Q: The target is the Regulator of ribonuclease activity B domain-containing protein from Alteromonadaceae, possibly one domain of it: MLGIDTFPEDDQTSQILAEMAESGIDLSQEMKIDFIGAFEFKETAEEAIKIVESLVISGRQFETVKLAKPEFGGGVELIASLTLVPTQEVITEIDDAFTTCIENLRGYSDGWGVELEM

The starting nanobody, numbered sequentially along its chain, is: QVQLVESGGGSVQPGGSLRLSCVVSGYNIRIFYAGWFRQVPGKGLEWVSGIGSRSGTTYYADSVKGRFTISQDNAKNTVYLQMNSLKPEDTAMYYCAALVLDLDKLYSREYWGKGTQVTVSS

This is the structural model for those sequences.
Amino acid sequence: MLGIDTFPEDDQTSQILAEMAESGIDLSQEMKIDFIGAFEFKETAEEAIKIVESLVISGRQFETVKLAKPEFGGGVELIASLTLVPTQEVITEIDDAFTTCIENLRGYSDGWGVELEM
Amino acid sequence: QVQLVESGGGSVQPGGSLRLSCVVSGYNIRIFYAGWFRQVPGKGLEWVSGIGSRSGTTYYADSVKGRFTISQDNAKNTVYLQMNSLKPEDTAMYYCAALVLDLDKLYSREYWGKGTQVTVSS
């Protein structure tokens, strides 16, 4: 599957952040952000963990990388998380690097989000 | 959960028309972009048309400009592709895709439908 950048034009990251802010999320705070990759096979996803853990994007590294069962469908999700203040520039930079890494490992970038804490 | 369901595919003679529909369902969602892609077996996925859901701006691949029209009905979370003057080379599986924010989970993801077959032949 193609990643999130398969749609032409428009800066969707800024629009997504604006909607989160309108829903009441304080984007000026550090938040745990999850980047999601999808793999068909668990073995491929397991091999990807150390590679994703080793990524450095403008001095940042993922704090956790783990596997999870997708909500729907088969395969395996890889969830890479870090804590940062979510700006359009930072999210886009990390998403691009994550997507490139995941696609080179035969996965797909499957979005990103704010991890909710209760 | 977010689901995309396409409908409206079928068989038609060259010069004919079909209208594809894609219903986006989910609870507490926002759609940012929706579009249509197509795939001929043994070939790569080809982008066909897209619409910025908030701006209403429409986009078309050169191969379909003037023949296809994308539109949306935001009240029904539905995206349409009107396909006129169909040619045999339009034969493909057509997929709907959308960029959707789930506000309950605070995740944005690209969702795809299962596809609907369009066959143009005499």

A: All structures and binding effects here are predicted by computation, and none is measured.

Q: What does G52M, in the binder's CDR2, do?

A: Computed binding goes up, and this design becomes the incumbent. Glycine makes no steady contact, whereas methionine packs against the target's Phe7, and the binder's Trp47 picks up Thr6. The flexible, nonpolar side chain probably fills empty space beside the aromatic ring.

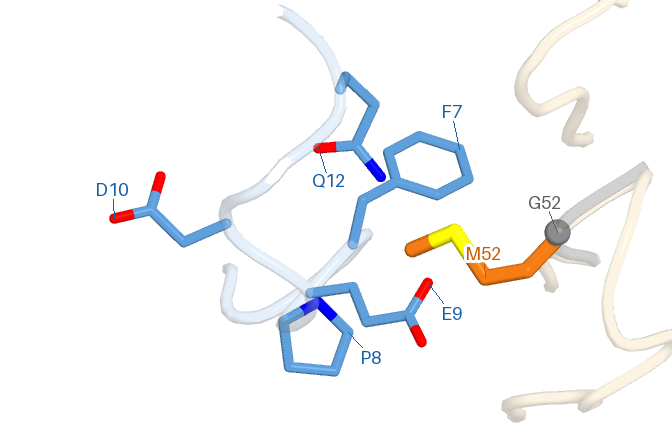
G52M near target Phe7 and Gln12, with the old side chain gray, the new one orange and target residues blue. The close-ups each come from a single predicted structure, whose polar contacts are dashed; the text counts only contacts that most of the models share.

Q: What about F32Y+Y33L+Y59D, across CDR1 and CDR2?

A: The modelled interaction gets much weaker. Tyr32 keeps phenylalanine's contacts with the target's Gln15, Ile16 and Glu19. Leu33 trades target Gln12 for Ile4, and Asp59 moves from target Pro8 to Phe7. A carboxylate may suit this acidic target poorly, but the three changes cannot be separated.

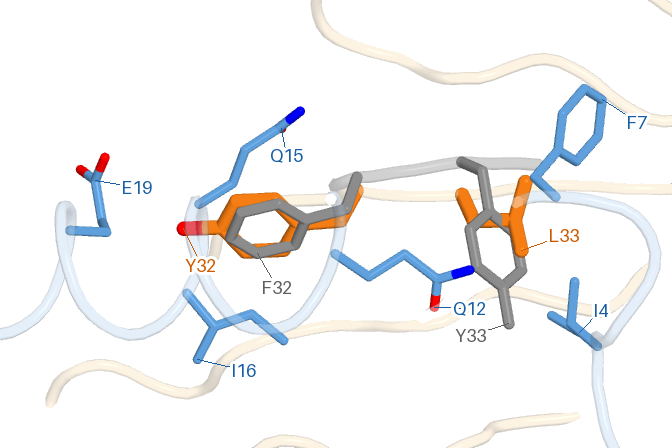
F32Y and Y33L with target Ile4, Phe7, Gln15, Ile16 and Glu19.

Q: And Y33A alone?

A: Computed binding stays about level, so the incumbent stands. Alanine gives up the target's Gln12 but still touches Phe7, suggesting that the tyrosine ring adds little here.

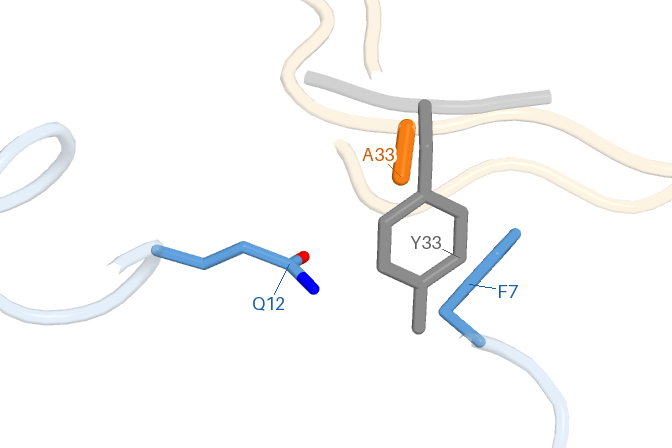
Y33A beside target Phe7 and Gln12.

Q: How does S108N, in CDR3, fare?

A: Computed binding goes down. Both residues touch the target's Ile16 and hydrogen-bond to the backbone of its Trp112. Asparagine adds packing on Trp112 but lacks a further hydrogen bond that serine makes to it, which may explain the loss.

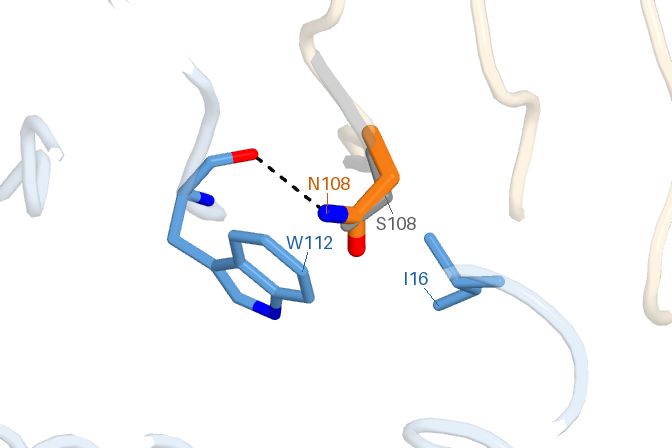
S108N beside target Ile16 and Trp112.

Q: What comes of T57S+L99R+K105R?

A: The modelled interaction is essentially unchanged, and none is kept. Position 57 makes no steady contact either way. In CDR3, Arg99 loses leucine's packing on the target's Gln12, while Arg105 preserves lysine's salt bridge to target Glu71.

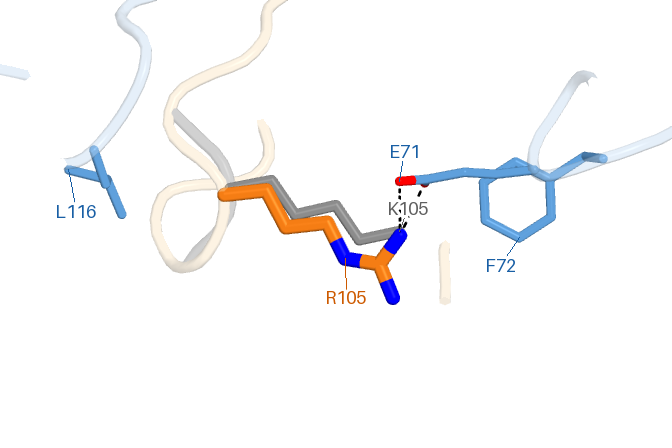
K105R with target Glu71, Phe72 and Leu116.

Q: And F32I+Y33A+K105R?

A: The modelled interaction gets stronger, giving a new incumbent. Ile32 covers the same target helix residues as phenylalanine, Ala33 keeps Phe7, and Arg105 keeps Glu71. The binder's Met52 now also reaches Gln12 and Gln15, and its Arg54 gains a salt bridge to Glu22, although CDR3 loses target Asp34 and Glu77. Smaller CDR1 side chains may let CDR2 settle closer, but no single change can take the credit.

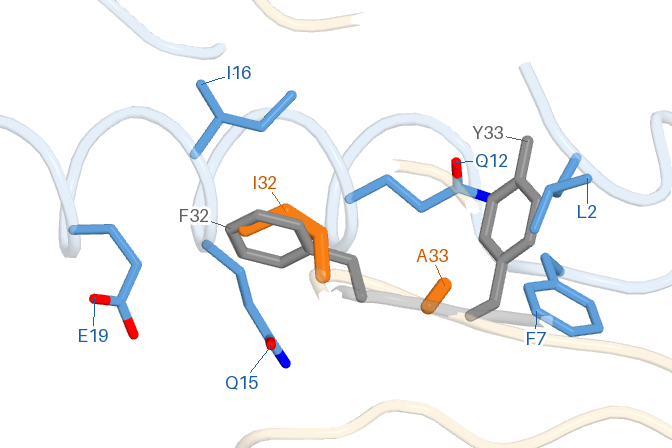
F32I and Y33A with target Phe7, Gln12, Gln15, Ile16 and Glu19.

Q: What follows from I32R+A33Y?

A: Computed binding drops sharply. The variant has no reliable predicted placement, so its contacts cannot be read. Arginine may fit badly against the target's nonpolar Ile16, and the restored tyrosine may add crowding.

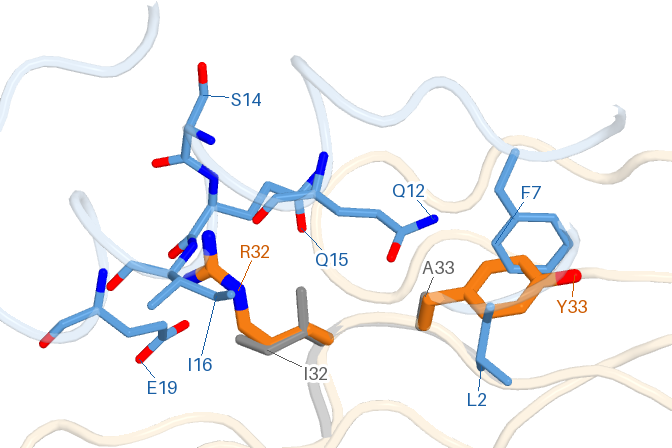
I32R and A33Y laid onto the earlier design's pose, near target Phe7, Gln15, Ile16 and Glu19.

Q: What does T57S+S108N give?

A: Computed binding goes up, and both changes join the incumbent. Ser57 only grazes the target's Asp10, while Asn108 adds packing on target Trp112 and retains the backbone hydrogen bonds. S108N was unfavorable earlier, but in this background serine already lacks its extra hydrogen bond, so replacing it may cost less. A contribution from Ser57 remains possible.

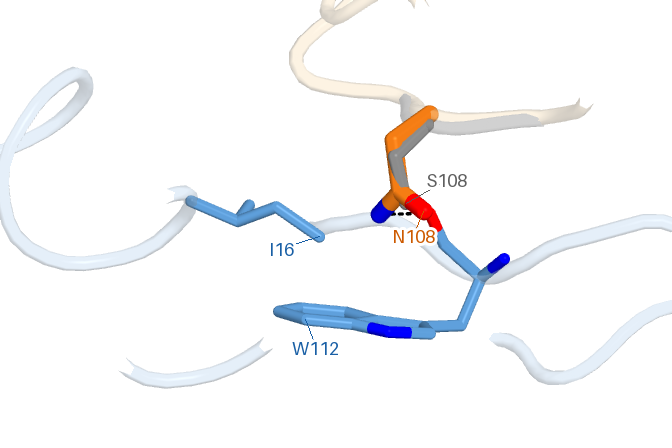
S108N with target Ile16 and Trp112.

Q: How about I32T+L103I?

A: The modelled interaction gets far weaker. Thr32 holds the target's Ile16 but loses Gln15 and Glu19, while Ile103 touches target Ser23 just as leucine does. The binder's Leu101 also loses Ile16. Thinner nonpolar cover over the helix is a plausible cause, though the changes are not tested apart.

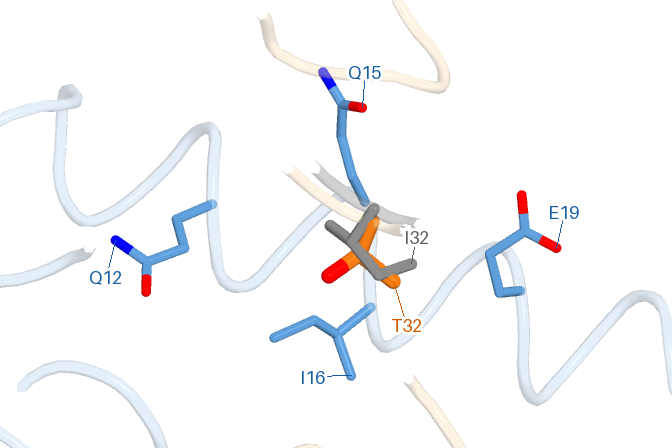
I32T facing target Gln15, Ile16 and Glu19.

Q: What happens with Y59T+L106Y+N108G?

A: Computed binding goes down steeply. Thr59 gives up tyrosine's packing on the target's Phe7 and Pro8 and its hydrogen bond to Asp10. Gly108 keeps only the main-chain bond to target Trp112. Tyr106 gains target Met20 and Ser23, but this apparently cannot offset the losses, and its bulk may itself be disruptive.

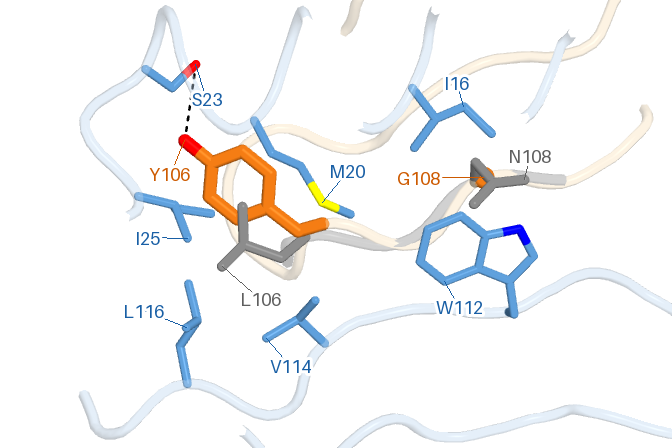
L106Y and N108G with target Ile16, Met20, Ser23, Ile25 and Trp112.

Q: And I32M+M52L+Y107Q?

A: Here the modelled interaction gets much weaker. Met32 keeps isoleucine's partners, but Leu52 retains only the target's Phe7, losing Asp10, Gln12 and Gln15. Gln107 merely brushes the target strands where tyrosine packs on Ile36, Gly111 and Trp112 and hydrogen-bonds to the Asp110 backbone. Methionine's reach and tyrosine's flat ring may both matter.

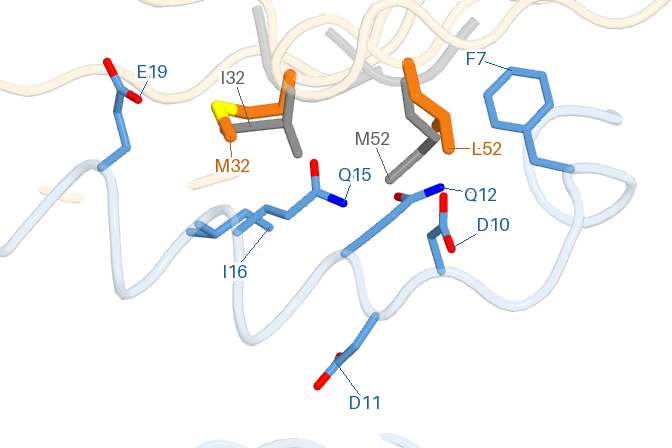
M52L and I32M with target Phe7, Asp10, Gln12, Gln15 and Ile16.

Q: What does R109L do in CDR3?

A: Computed binding goes down. Leucine packs on the target's Ile36, Asp110 and Gly111, but cannot form arginine's salt bridge with Asp110. The binder's Tyr107 also loses its hydrogen bond to that residue's backbone. Charge pairing seems worth more here than added nonpolar contact.

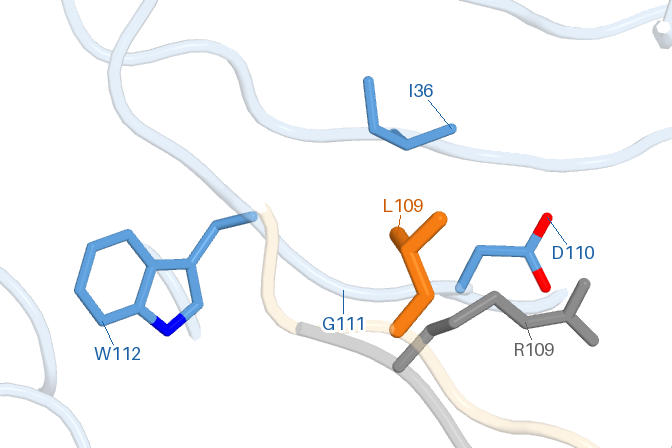
R109L beside target Ile36, Asp110 and Gly111.

Q: What about R30L+A97Y+L101D?

A: The modelled interaction gets far weaker, and no dependable pose emerges. In the incumbent, Arg30 forms a salt bridge with the target's Glu19, Ala97 skims Leu2, and Leu101 covers Ile16, Glu19 and Met20. Losing the bridge, adding bulk or placing an acid on that partly nonpolar patch could each be responsible.

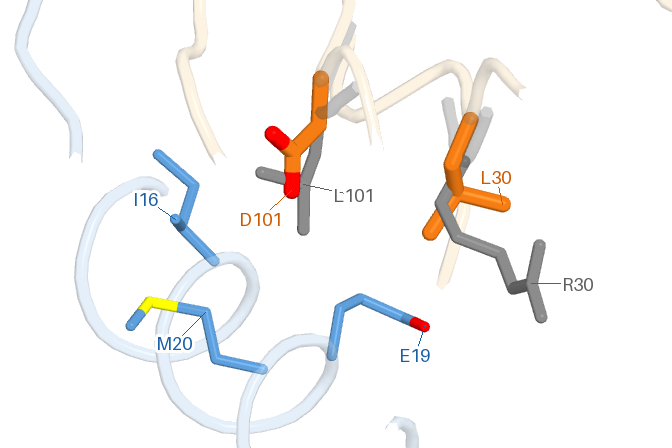
L101D and R30L with target Ile16, Glu19 and Met20.

Q: And D104N, in CDR3?

A: Computed binding hardly moves, and the change is not kept. Either side chain only grazes the target's Leu116, so the charge here appears unimportant.

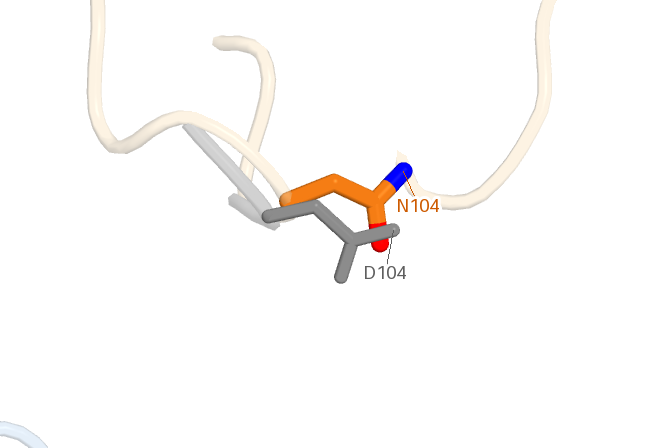
D104N, with no target residue close enough to draw.

Q: How does L106I compare?

A: The modelled interaction holds about steady, leaving the incumbent in place. Isoleucine keeps the target's Ile25, Val114 and Leu116, along with the main-chain bond to Val114. It adds Met20, while the binder's Leu101 loses Ile16. Either isomer seems to suit this hydrophobic patch.

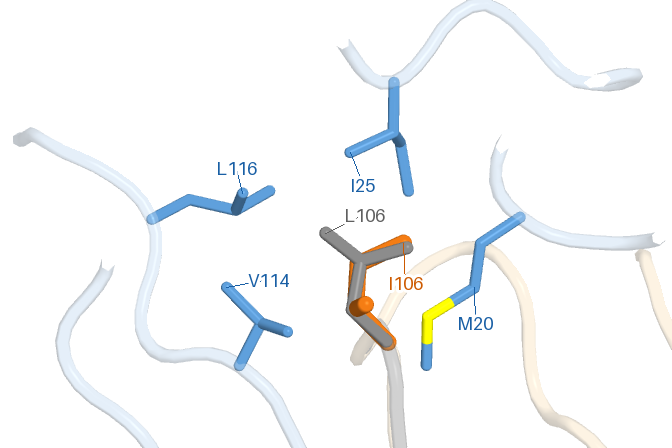
L106I among target Met20, Ile25, Val114 and Leu116.

Q: What does M52G+N108S do?

A: With these two reversions, computed binding goes down. Gly52 loses methionine's packing on the target's Phe7, Asp10, Gln12 and Gln15, and Ser108 loses packing on target Trp112. This agrees with the earlier gain from Met52, though the shares cannot be separated.

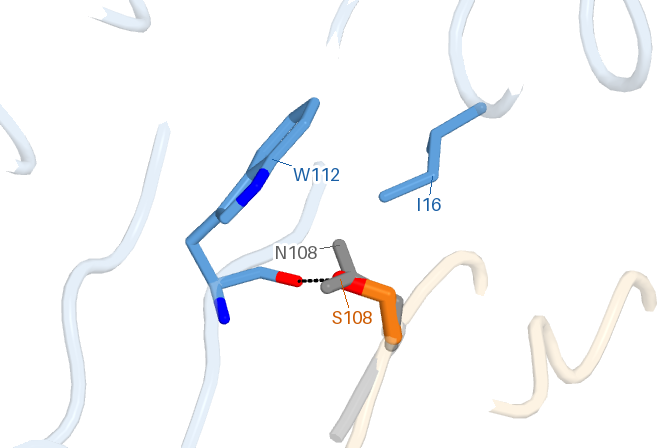
N108S next to target Ile16 and Trp112.

Q: And N108P?

A: Computed binding falls a long way. Proline still touches the target's Ile16, but the packing and hydrogen bonds with Trp112 disappear. Proline has no backbone NH to donate and constrains the loop, so it probably breaks CDR3's pairing with the target strand.

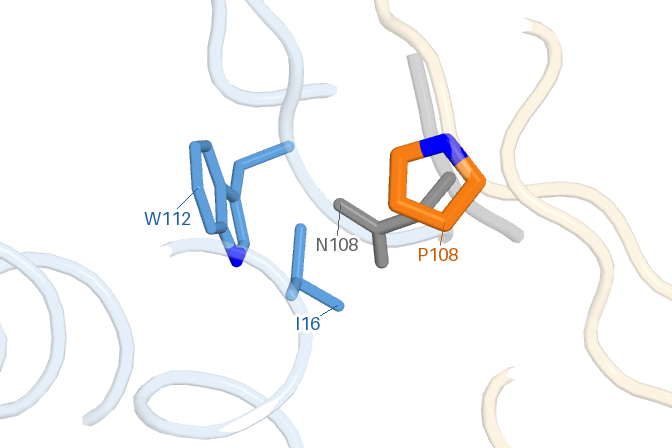
N108P with target Ile16 and Trp112.

Q: What comes of R54E+Y107N?

A: The modelled interaction gets weaker. Glu54 still touches the target's Gln15 but forfeits arginine's salt bridges to Glu19 and Glu22, which its negative charge should repel. Asn107 scarcely reaches the target strands that tyrosine covers. Either loss could contribute.

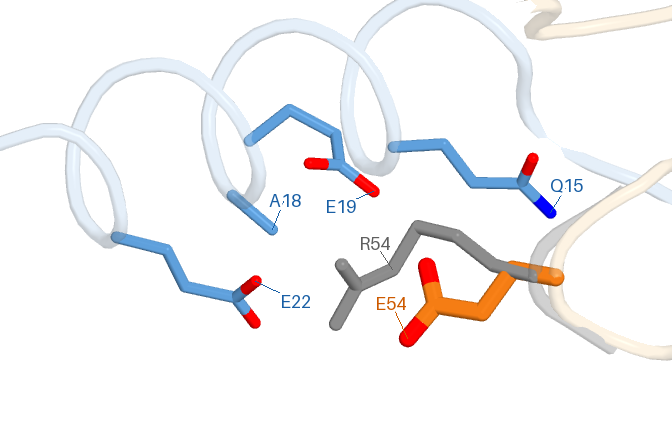
R54E facing target Gln15, Ala18, Glu19 and Glu22.

Q: What about D104T?

A: Computed binding is about the same, so the incumbent stays. Threonine, like aspartate and asparagine, makes only glancing contact with the target's Leu116.

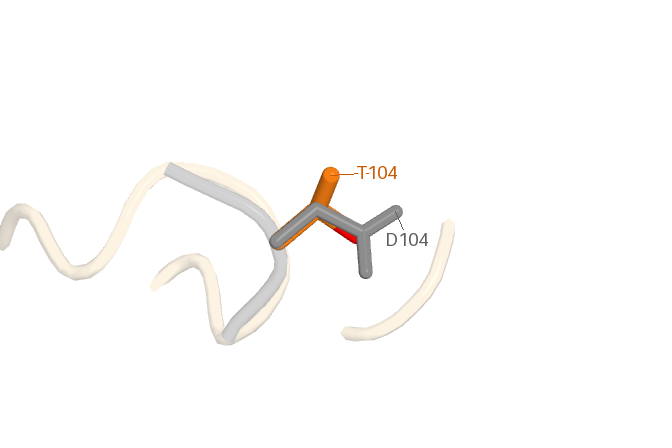
D104T, with no target residue near enough to be shown.

Q: Which design is best overall?

A: It is the incumbent carrying F32I+Y33A+G52M+T57S+K105R+S108N. Its modelled interaction is much stronger than the starting design's, and its interface is predicted with confidence.

Its sequence is: QVQLVESGGGSVQPGGSLRLSCVVSGYNIRIIAAGWFRQVPGKGLEWVSGIMSRSGSTYYADSVKGRFTISQDNAKNTVYLQMNSLKPEDTAMYYCAALVLDLDRLYNREYWGKGTQVTVSS

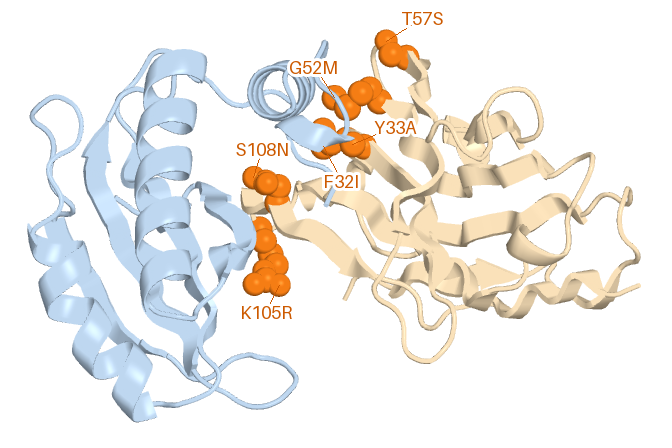
The final complex, with the target pale blue, the binder pale orange and side chains that differ from the start as orange spheres.

Q: What does this target want from a binder?

A: The predictions favor a CDR3 that pairs its backbone with the target's Trp112 and Val114 through binder positions 108 and 106. Leucine or isoleucine suits 106, tyrosine suits 107, and asparagine or serine suits 108, depending on the background. They also favor nonpolar cover over the target's Ile16 and Met20 from the binder's Ile32 and Leu101, and over its Phe7 from Met52 and Tyr59, with a small residue sufficient at 33.

Around these patches, the predictions favor positive charges facing target acids: binder Arg30 and Arg54 toward Glu19, Arg54 also toward Glu22, arginine or lysine at 105 toward Glu71, and Arg109 toward Asp110. Position 104 tolerates each residue tried.

The clearest things to avoid are proline at 108 and loss of the charge at 109. Acids at 54, 59 or 101, arginine or threonine at 32, and smaller polar residues at 107 also look unfavorable, though that evidence comes only from combined changes.